Student: The target is immunity protein 50 of a polymorphic toxin system, from Pedobacter, or possibly one domain of it: MNLSFTAEIDGKPSFFKEKILLSLGTVGLPDLKPKLHTIRRTRAEATGDPRAPEWQQGMVIDFCISTAAGQEIPFGPKIRCTGIQNICICAIGNSLPEIHIDGHELDVVQIRELAVNDGFENLEDFLNYFQGNFSGLLIHWTKKRY

The starting design is a 69-residue minibinder: LPTLASLSRKNQRRVAQATGSDPARTRRVGQLFSEEFRRLGPPRGEAQMEAFKKIALIRALERFFDELQ

Predicted starting complex, target first:
Amino acid sequence: MNLSFTAEIDGKPSFFKEKILLSLGTVGLPDLKPKLHTIRRTRAEATGDPRAPEWQQGMVIDFCISTAAGQEIPFGPKIRCTGIQNICICAIGNSLPEIHIDGHELDVVQIRELAVNDGFENLEDFLNYFQGNFSGLLIHWTKKRY
Amino acid sequence: LPTLASLSRKNQRRVAQATGSDPARTRRVGQLFSEEFRRLGPPRGEAQMEAFKKIALIRALERFFDELQ
Repeated sequence: MNLSFTAEIDGKPSFFKEKILLSLGTVGLPDLKPKLHTIRRTRAEATGDPRAPEWQQGMVIDFCISTAAGQEIPFGPKIRCTGIQNICICAIGNSLPEIHIDGHELDVVQIRELAVNDGFENLEDFLNYFQGNFSGLLIHWTKKRY
Repeated sequence: LPTLASLSRKNQRRVAQATGSDPARTRRVGQLFSEEFRRLGPPRGEAQMEAFKKIALIRALERFFDELQ
């Protein structure tokens, strides 16, 4: 099943392709940290079809980069989803959000870890990307769990 | 300048999580928070004051985590 990643965030390169390839051991990039997972809405919500099949462990992931021009370019080896966790991000006014994974709240050390492992450079970039309330899936292709 | 004591109770708990409630580490986060808040310039009203505290805290925590590496 296709899993598409933006090439840019706010007009700057995301480096998601490079970070994913690093996580798979296919490249060595000394100044990048690997992207171990992605955070997505359910397939039913994303497609508007309540019968849409959902991501699950063992499914083949077809990685694609989505360019600014709207092209979908496949990359990397075919690998399998290693697991799924539920994630909720609860916006709290002018406070840092609450983040729950599989029903337990992350502490702030774990929130920073989640941000870096999701391919963001720092906590601020992650929180700016995930503003507001969010409910969905953490889709894994490594052993990392929260 | 606002201090860590001006943060919400939830955000004060997050500082405690990051520092392990260690007094020296808490003072360091407080220094970083004041620096980051000052860099944003003076807020224009209460809504911006609260937004600047949040931004300053996020940046202070990130700098603190980088120092631990």

Where do they meet?

Tutor: The binder's first and third helices lie against a target loop containing N94, S95 and L96, and helical surfaces carrying V108, V109, R112, L123, E124 and L127. The site mixes hydrophobic side chains, charges and exposed backbone. All structures and outcomes here are model predictions, with no experimental test behind them.

Student: What happens with F to Q at position 65?

Tutor: Predicted binding is much weaker than for the starting design. The binder's F65, in helix 3, rests against the target's V108, V109 and R112, whereas the mutant has no reliable bound structure. Polar glutamine is probably a poor cover for those valines.

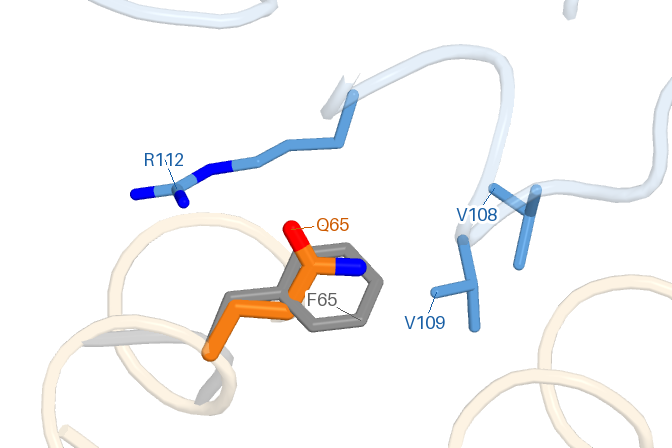
F to Q at position 65, overlaid on the earlier pose near target V108, V109 and R112, with the old side chain gray, the new one orange and target residues blue. The close-ups each come from a single predicted structure, whose polar contacts are dashed; the description keeps to bonds found in a majority of the models.

Student: And I to T at position 58?

Tutor: It comes out far behind in the prediction. I58, also in helix 3, nestles among the target's L96, L123, E124 and L127. With threonine, the binder cannot be placed with confidence. A shorter side chain bearing a hydroxyl likely fills this leucine-rich patch badly.

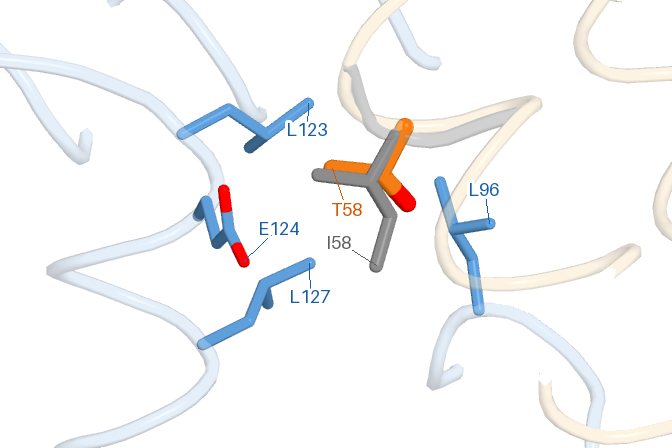
I to T at position 58, overlaid on the earlier pose near target L96, L123, E124 and L127.

Student: What about R to P at position 9 together with R to K at position 13?

Tutor: The pair is computed to be favorable, and this mutant becomes the current lead. Neither helix 1 position touches the target consistently, before or after, so contacts don't explain the gain. Proline can suit the start of a helix, but the two replacements cannot be judged separately.

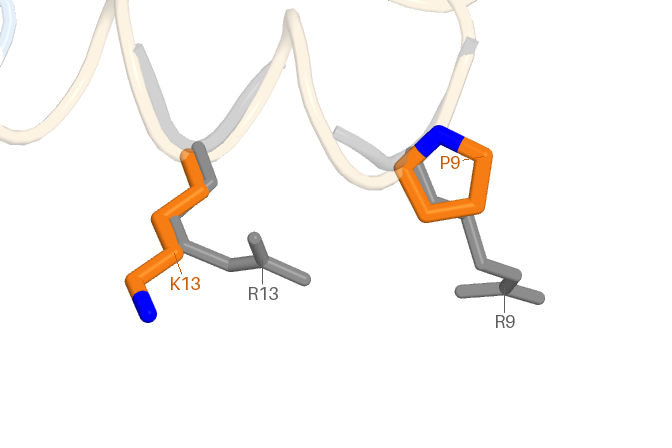
R to P at position 9 and R to K at position 13, with no target residue near enough to draw.

Student: How does K to V at position 54 fare?

Tutor: Predicted binding is far weaker than for the current lead. From helix 3, K54 lies along the target's N94 and S95 and hydrogen-bonds to the S95 backbone. Valine leaves the binding arrangement uncertain, plausibly because it has neither lysine's reach nor its amino group.

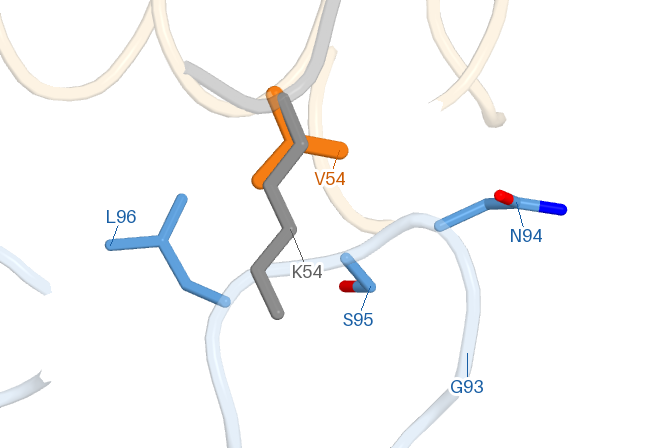
K to V at position 54, beside target G93, N94, S95 and L96.

Student: What does F to W at position 65 do?

Tutor: It comes out behind in the prediction. Tryptophan keeps contact with the target's V108 and R112 but trades V109 for L123, and the binder's D66 loses its salt bridge to R112. An aromatic ring seems to preserve the docking, though this larger one may fit less neatly.

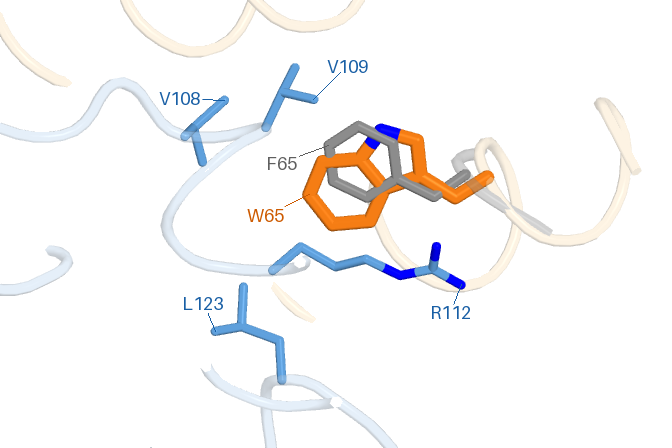
F to W at position 65, beside target V108, V109, R112 and L123.

Student: And S to T at position 8?

Tutor: Predicted binding is much stronger, so T8 joins P9 and K13 in the current lead. In the loop before helix 1, serine only grazes the target's S95. Threonine hydrogen-bonds to it and sits against N94.

Nearby binder residues adjust too. K10 reaches S95, N11 bonds to the N94 backbone, and R14 forms a salt bridge with the target's E105. Meanwhile N11 and R14 give up hydrogen bonds to S95, and R14 loses one to the L96 backbone. The added methyl group may help seat this end of the binder.

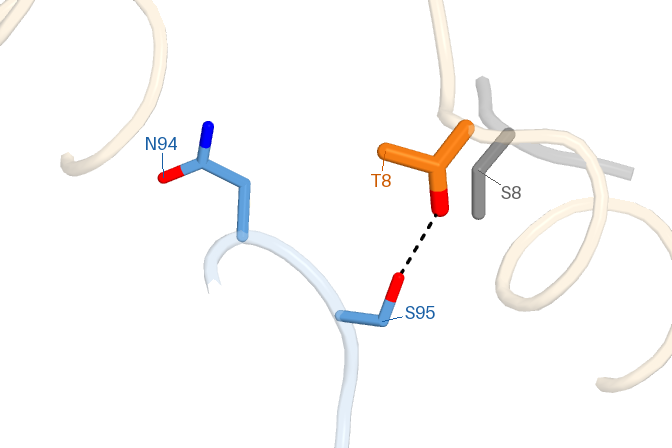
S to T at position 8, beside target N94 and S95.

Student: What about F to K at position 65?

Tutor: This is computed to be strongly unfavorable. Phenylalanine's contacts with the target's V108, V109 and R112 give way to an unresolved interface. Lysine would put a positive charge near R112 and, like glutamine, lacks a broad hydrophobic face for the valines.

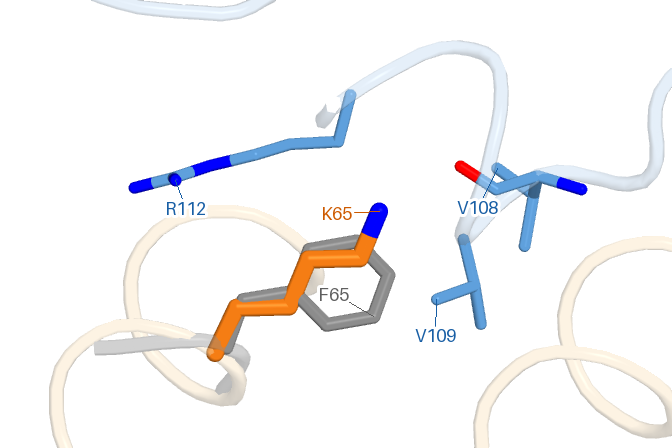
F to K at position 65, overlaid on the earlier pose near target V108, V109 and R112.

Student: Suppose R to M at position 14 is combined with L to Y at position 57?

Tutor: The mutant falls far behind in the prediction. R14, in helix 1, touches the target's V108, hydrogen-bonds to the P97 backbone and pairs with E105. Methionine touches L96 and V108 but makes neither polar link. In helix 3, tyrosine meets the target's L96 as leucine does, while the binder's K54 loses packing against S95 and gains a bond to the G93 backbone. Losing arginine's polar links is a plausible cause, but tyrosine may contribute.

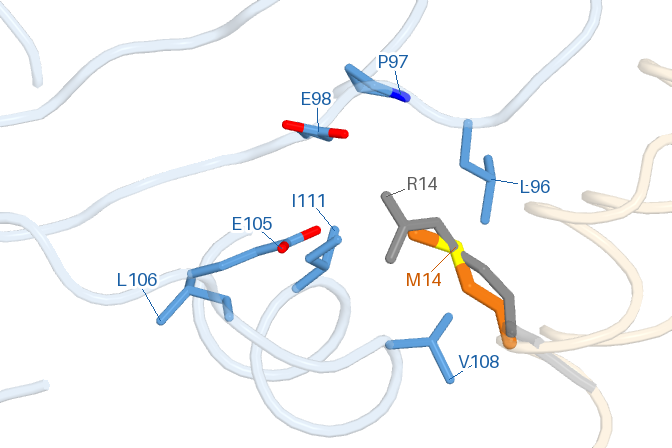
R to M at position 14, with nearby target residues including L96, P97, E105 and V108.

Student: How about Q to L at position 17?

Tutor: Predicted binding is much weaker. Q17, in helix 1, leans on the target's D107 and hydrogen-bonds to the V108 backbone. The leucine mutant has no dependable docking. Although similar in size, leucine cannot make that bond, which suggests the amide matters.

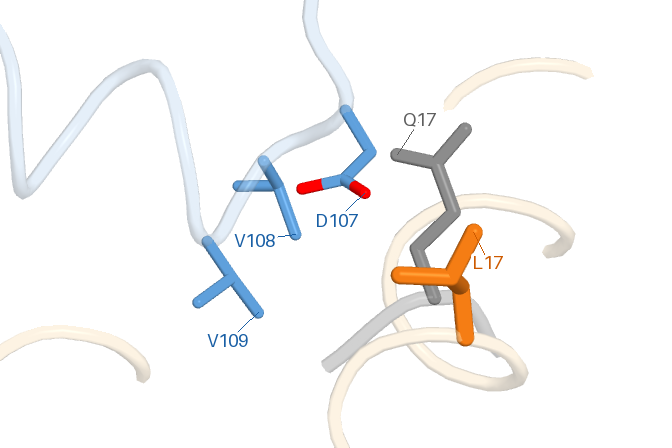
Q to L at position 17, beside target D107, V108 and V109.

Student: And A to P at position 18 with R to K at position 59?

Tutor: Together they are computed to be highly unfavorable. A18, in helix 1, just brushes the target's V108 and V109, while R59, in helix 3, forms a salt bridge with E124. The mutant's placement is too uncertain to assign contacts. Proline this far into a helix disrupts backbone hydrogen bonding, making it the likelier cause, though the pair cannot establish that.

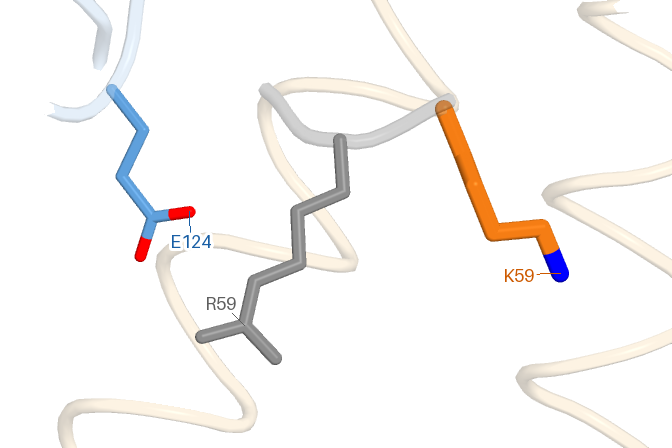
R to K at position 59, overlaid on the earlier pose near target E124.

Student: What about E to H at position 50 with R to K at position 59?

Tutor: That mutant comes out far behind in the prediction. Histidine, in helix 3, touches the target's N94 as glutamate does, and lysine keeps the E124 salt bridge. The differences lie in helix 1, where K10 loses S95, N11 loses the N94 backbone, and R14 exchanges its E105 salt bridge for a bond to the L96 backbone. Contacts at the replaced positions don't explain the drop.

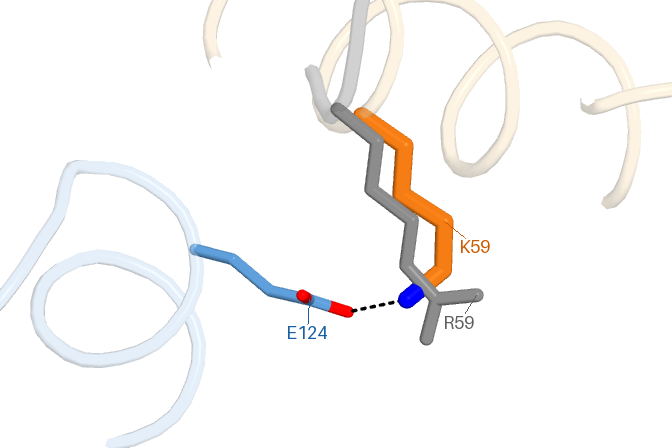
R to K at position 59, beside target E124.

Student: What follows from Q to I at position 17 plus I to M at position 58?

Tutor: Predicted binding is far weaker, and the binder shifts on the target. Isoleucine at 17 has no lasting contact in place of glutamine's with D107 and V108. Methionine at 58 meets the target's C90 and N133 instead of the leucine patch. The links from binder K10 to S95, N11 to the N94 backbone and R14 to E105 also disappear. Either replacement could be responsible.

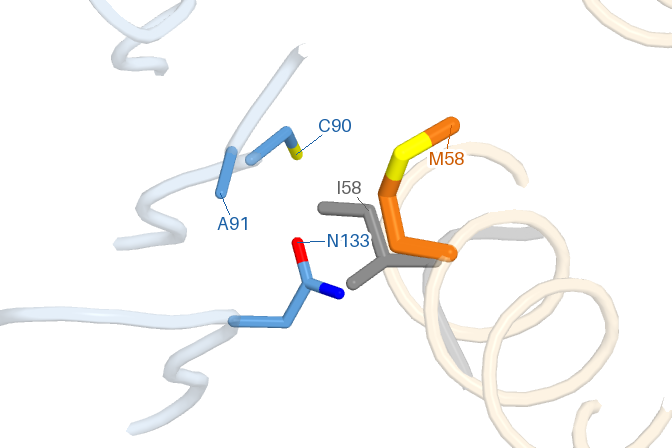
I to M at position 58, with the old binder overlaid on the new pose near target C90, A91 and N133.

Student: And T to V at position 8?

Tutor: Predicted binding is essentially unchanged, so the current lead keeps threonine. Valine touches the target's N94 and S95 without threonine's hydrogen bond. The binder's N11 and R14 regain their bonds to S95, and R14 its bond to the L96 backbone. Since valine matches threonine while serine trails it, a branched shape probably matters more than the hydroxyl.

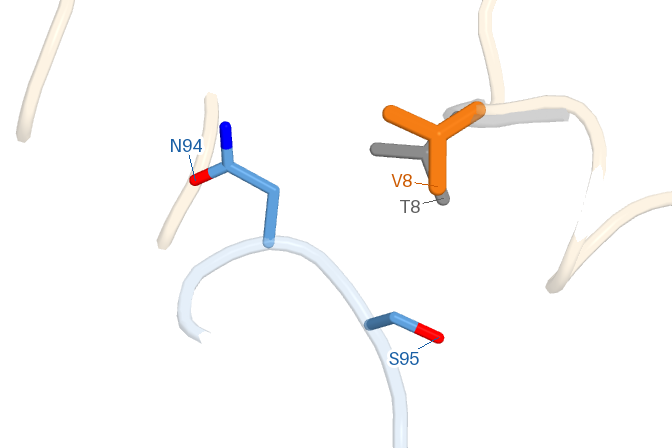
T to V at position 8, beside target N94 and S95.

Student: How does E to D at position 62 do?

Tutor: It comes out ahead in the prediction, and D62 enters the current lead. In helix 3, glutamate pairs with the target's R112, touches N122 and hydrogen-bonds to the L123 backbone. Aspartate retains all this, adding contact with L123 and a bond to the E124 backbone. The binder's F65 now reaches L123 as well. The shorter side chain seems to position its carboxylate better against the backbone NH groups at the start of that target helix.

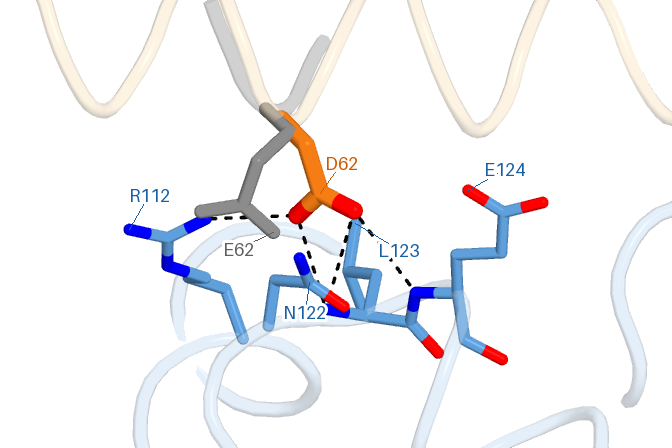
E to D at position 62, beside target R112, N122, L123 and E124.

Student: What about R to K at position 59 by itself?

Tutor: It comes out level in the prediction, and arginine stays. Lysine preserves the packing and salt bridge with the target's E124, although the binder's D62 now lies close to that like charge. This points to P18 and H50 as the causes of the earlier paired losses, with the caveat that the current lead has changed since.

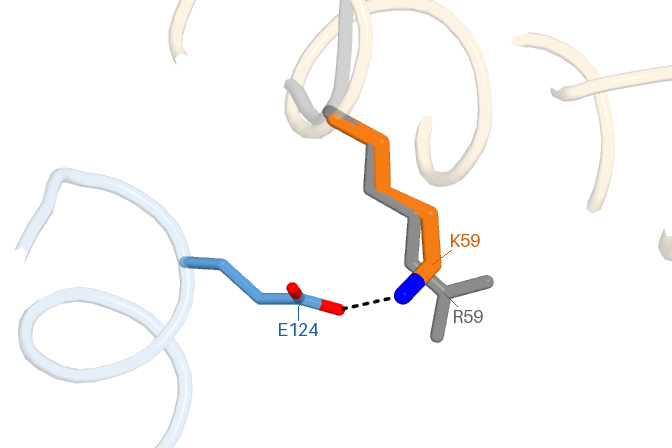
R to K at position 59, beside target E124.

Student: And E to D at position 50?

Tutor: This is computed to be about neutral, so glutamate stays. Aspartate keeps contact with the target's N94 and adds a hydrogen bond to it. However, the binder's T8 and N11 lose links to N94, and R14 trades its E105 salt bridge for packing and a backbone bond with L96. Much of that rearrangement also accompanies histidine at 50, so it is unlikely to explain that mutant's drop alone.

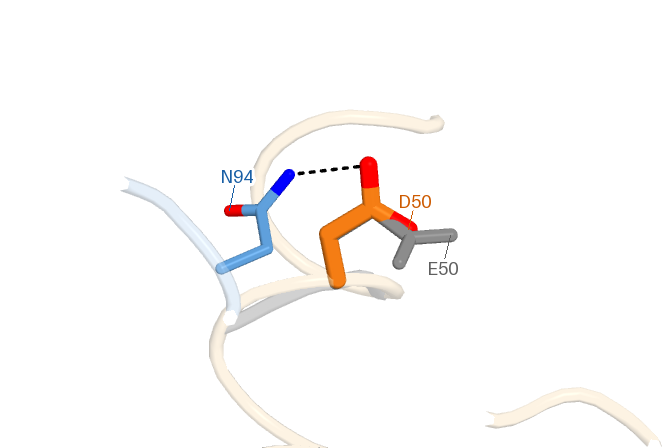
E to D at position 50, beside target N94.

Student: Which design is best overall?

Tutor: The current lead, carrying T8, P9, K13 and D62. Its interface is modelled with confidence, and its predicted binding is far stronger than the starting design's. Its sequence is: LPTLASLTPKNQKRVAQATGSDPARTRRVGQLFSEEFRRLGPPRGEAQMEAFKKIALIRALDRFFDELQ

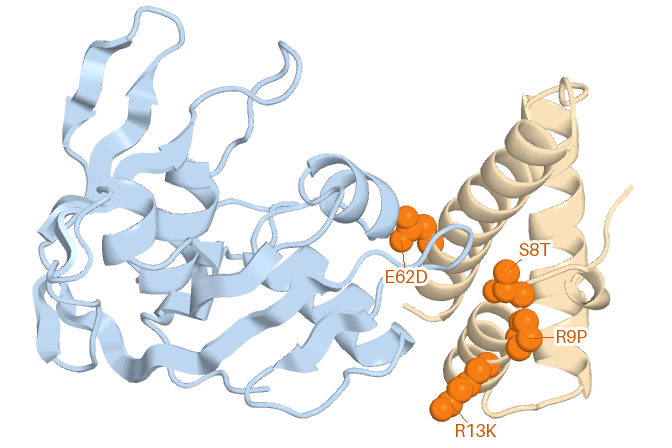
The whole final complex, with the target pale blue, the binder pale orange and side chains that differ from the start as orange spheres.

Student: So what does this target want from a binder?

Tutor: The predictions favor hydrophobic anchors of a particular size: F65 over the target's V108 and V109, and I58 among its leucines. Around them, they favor side chains that bond to exposed target backbone, namely Q17 at V108, K54 at the G93 to S95 loop, and a short acid at 62 beside L123 and E124. Position 8 suits a small branched residue, position 59 accepts arginine or lysine opposite E124, and position 50 accepts either acid.

They disfavor polar replacements at 58 or 65, tryptophan at 65, and hydrophobic replacements at 17 or 54. On the less certain evidence of paired replacements, they also favor keeping R14 opposite the target's E105 and avoiding proline at 18 and histidine at 50.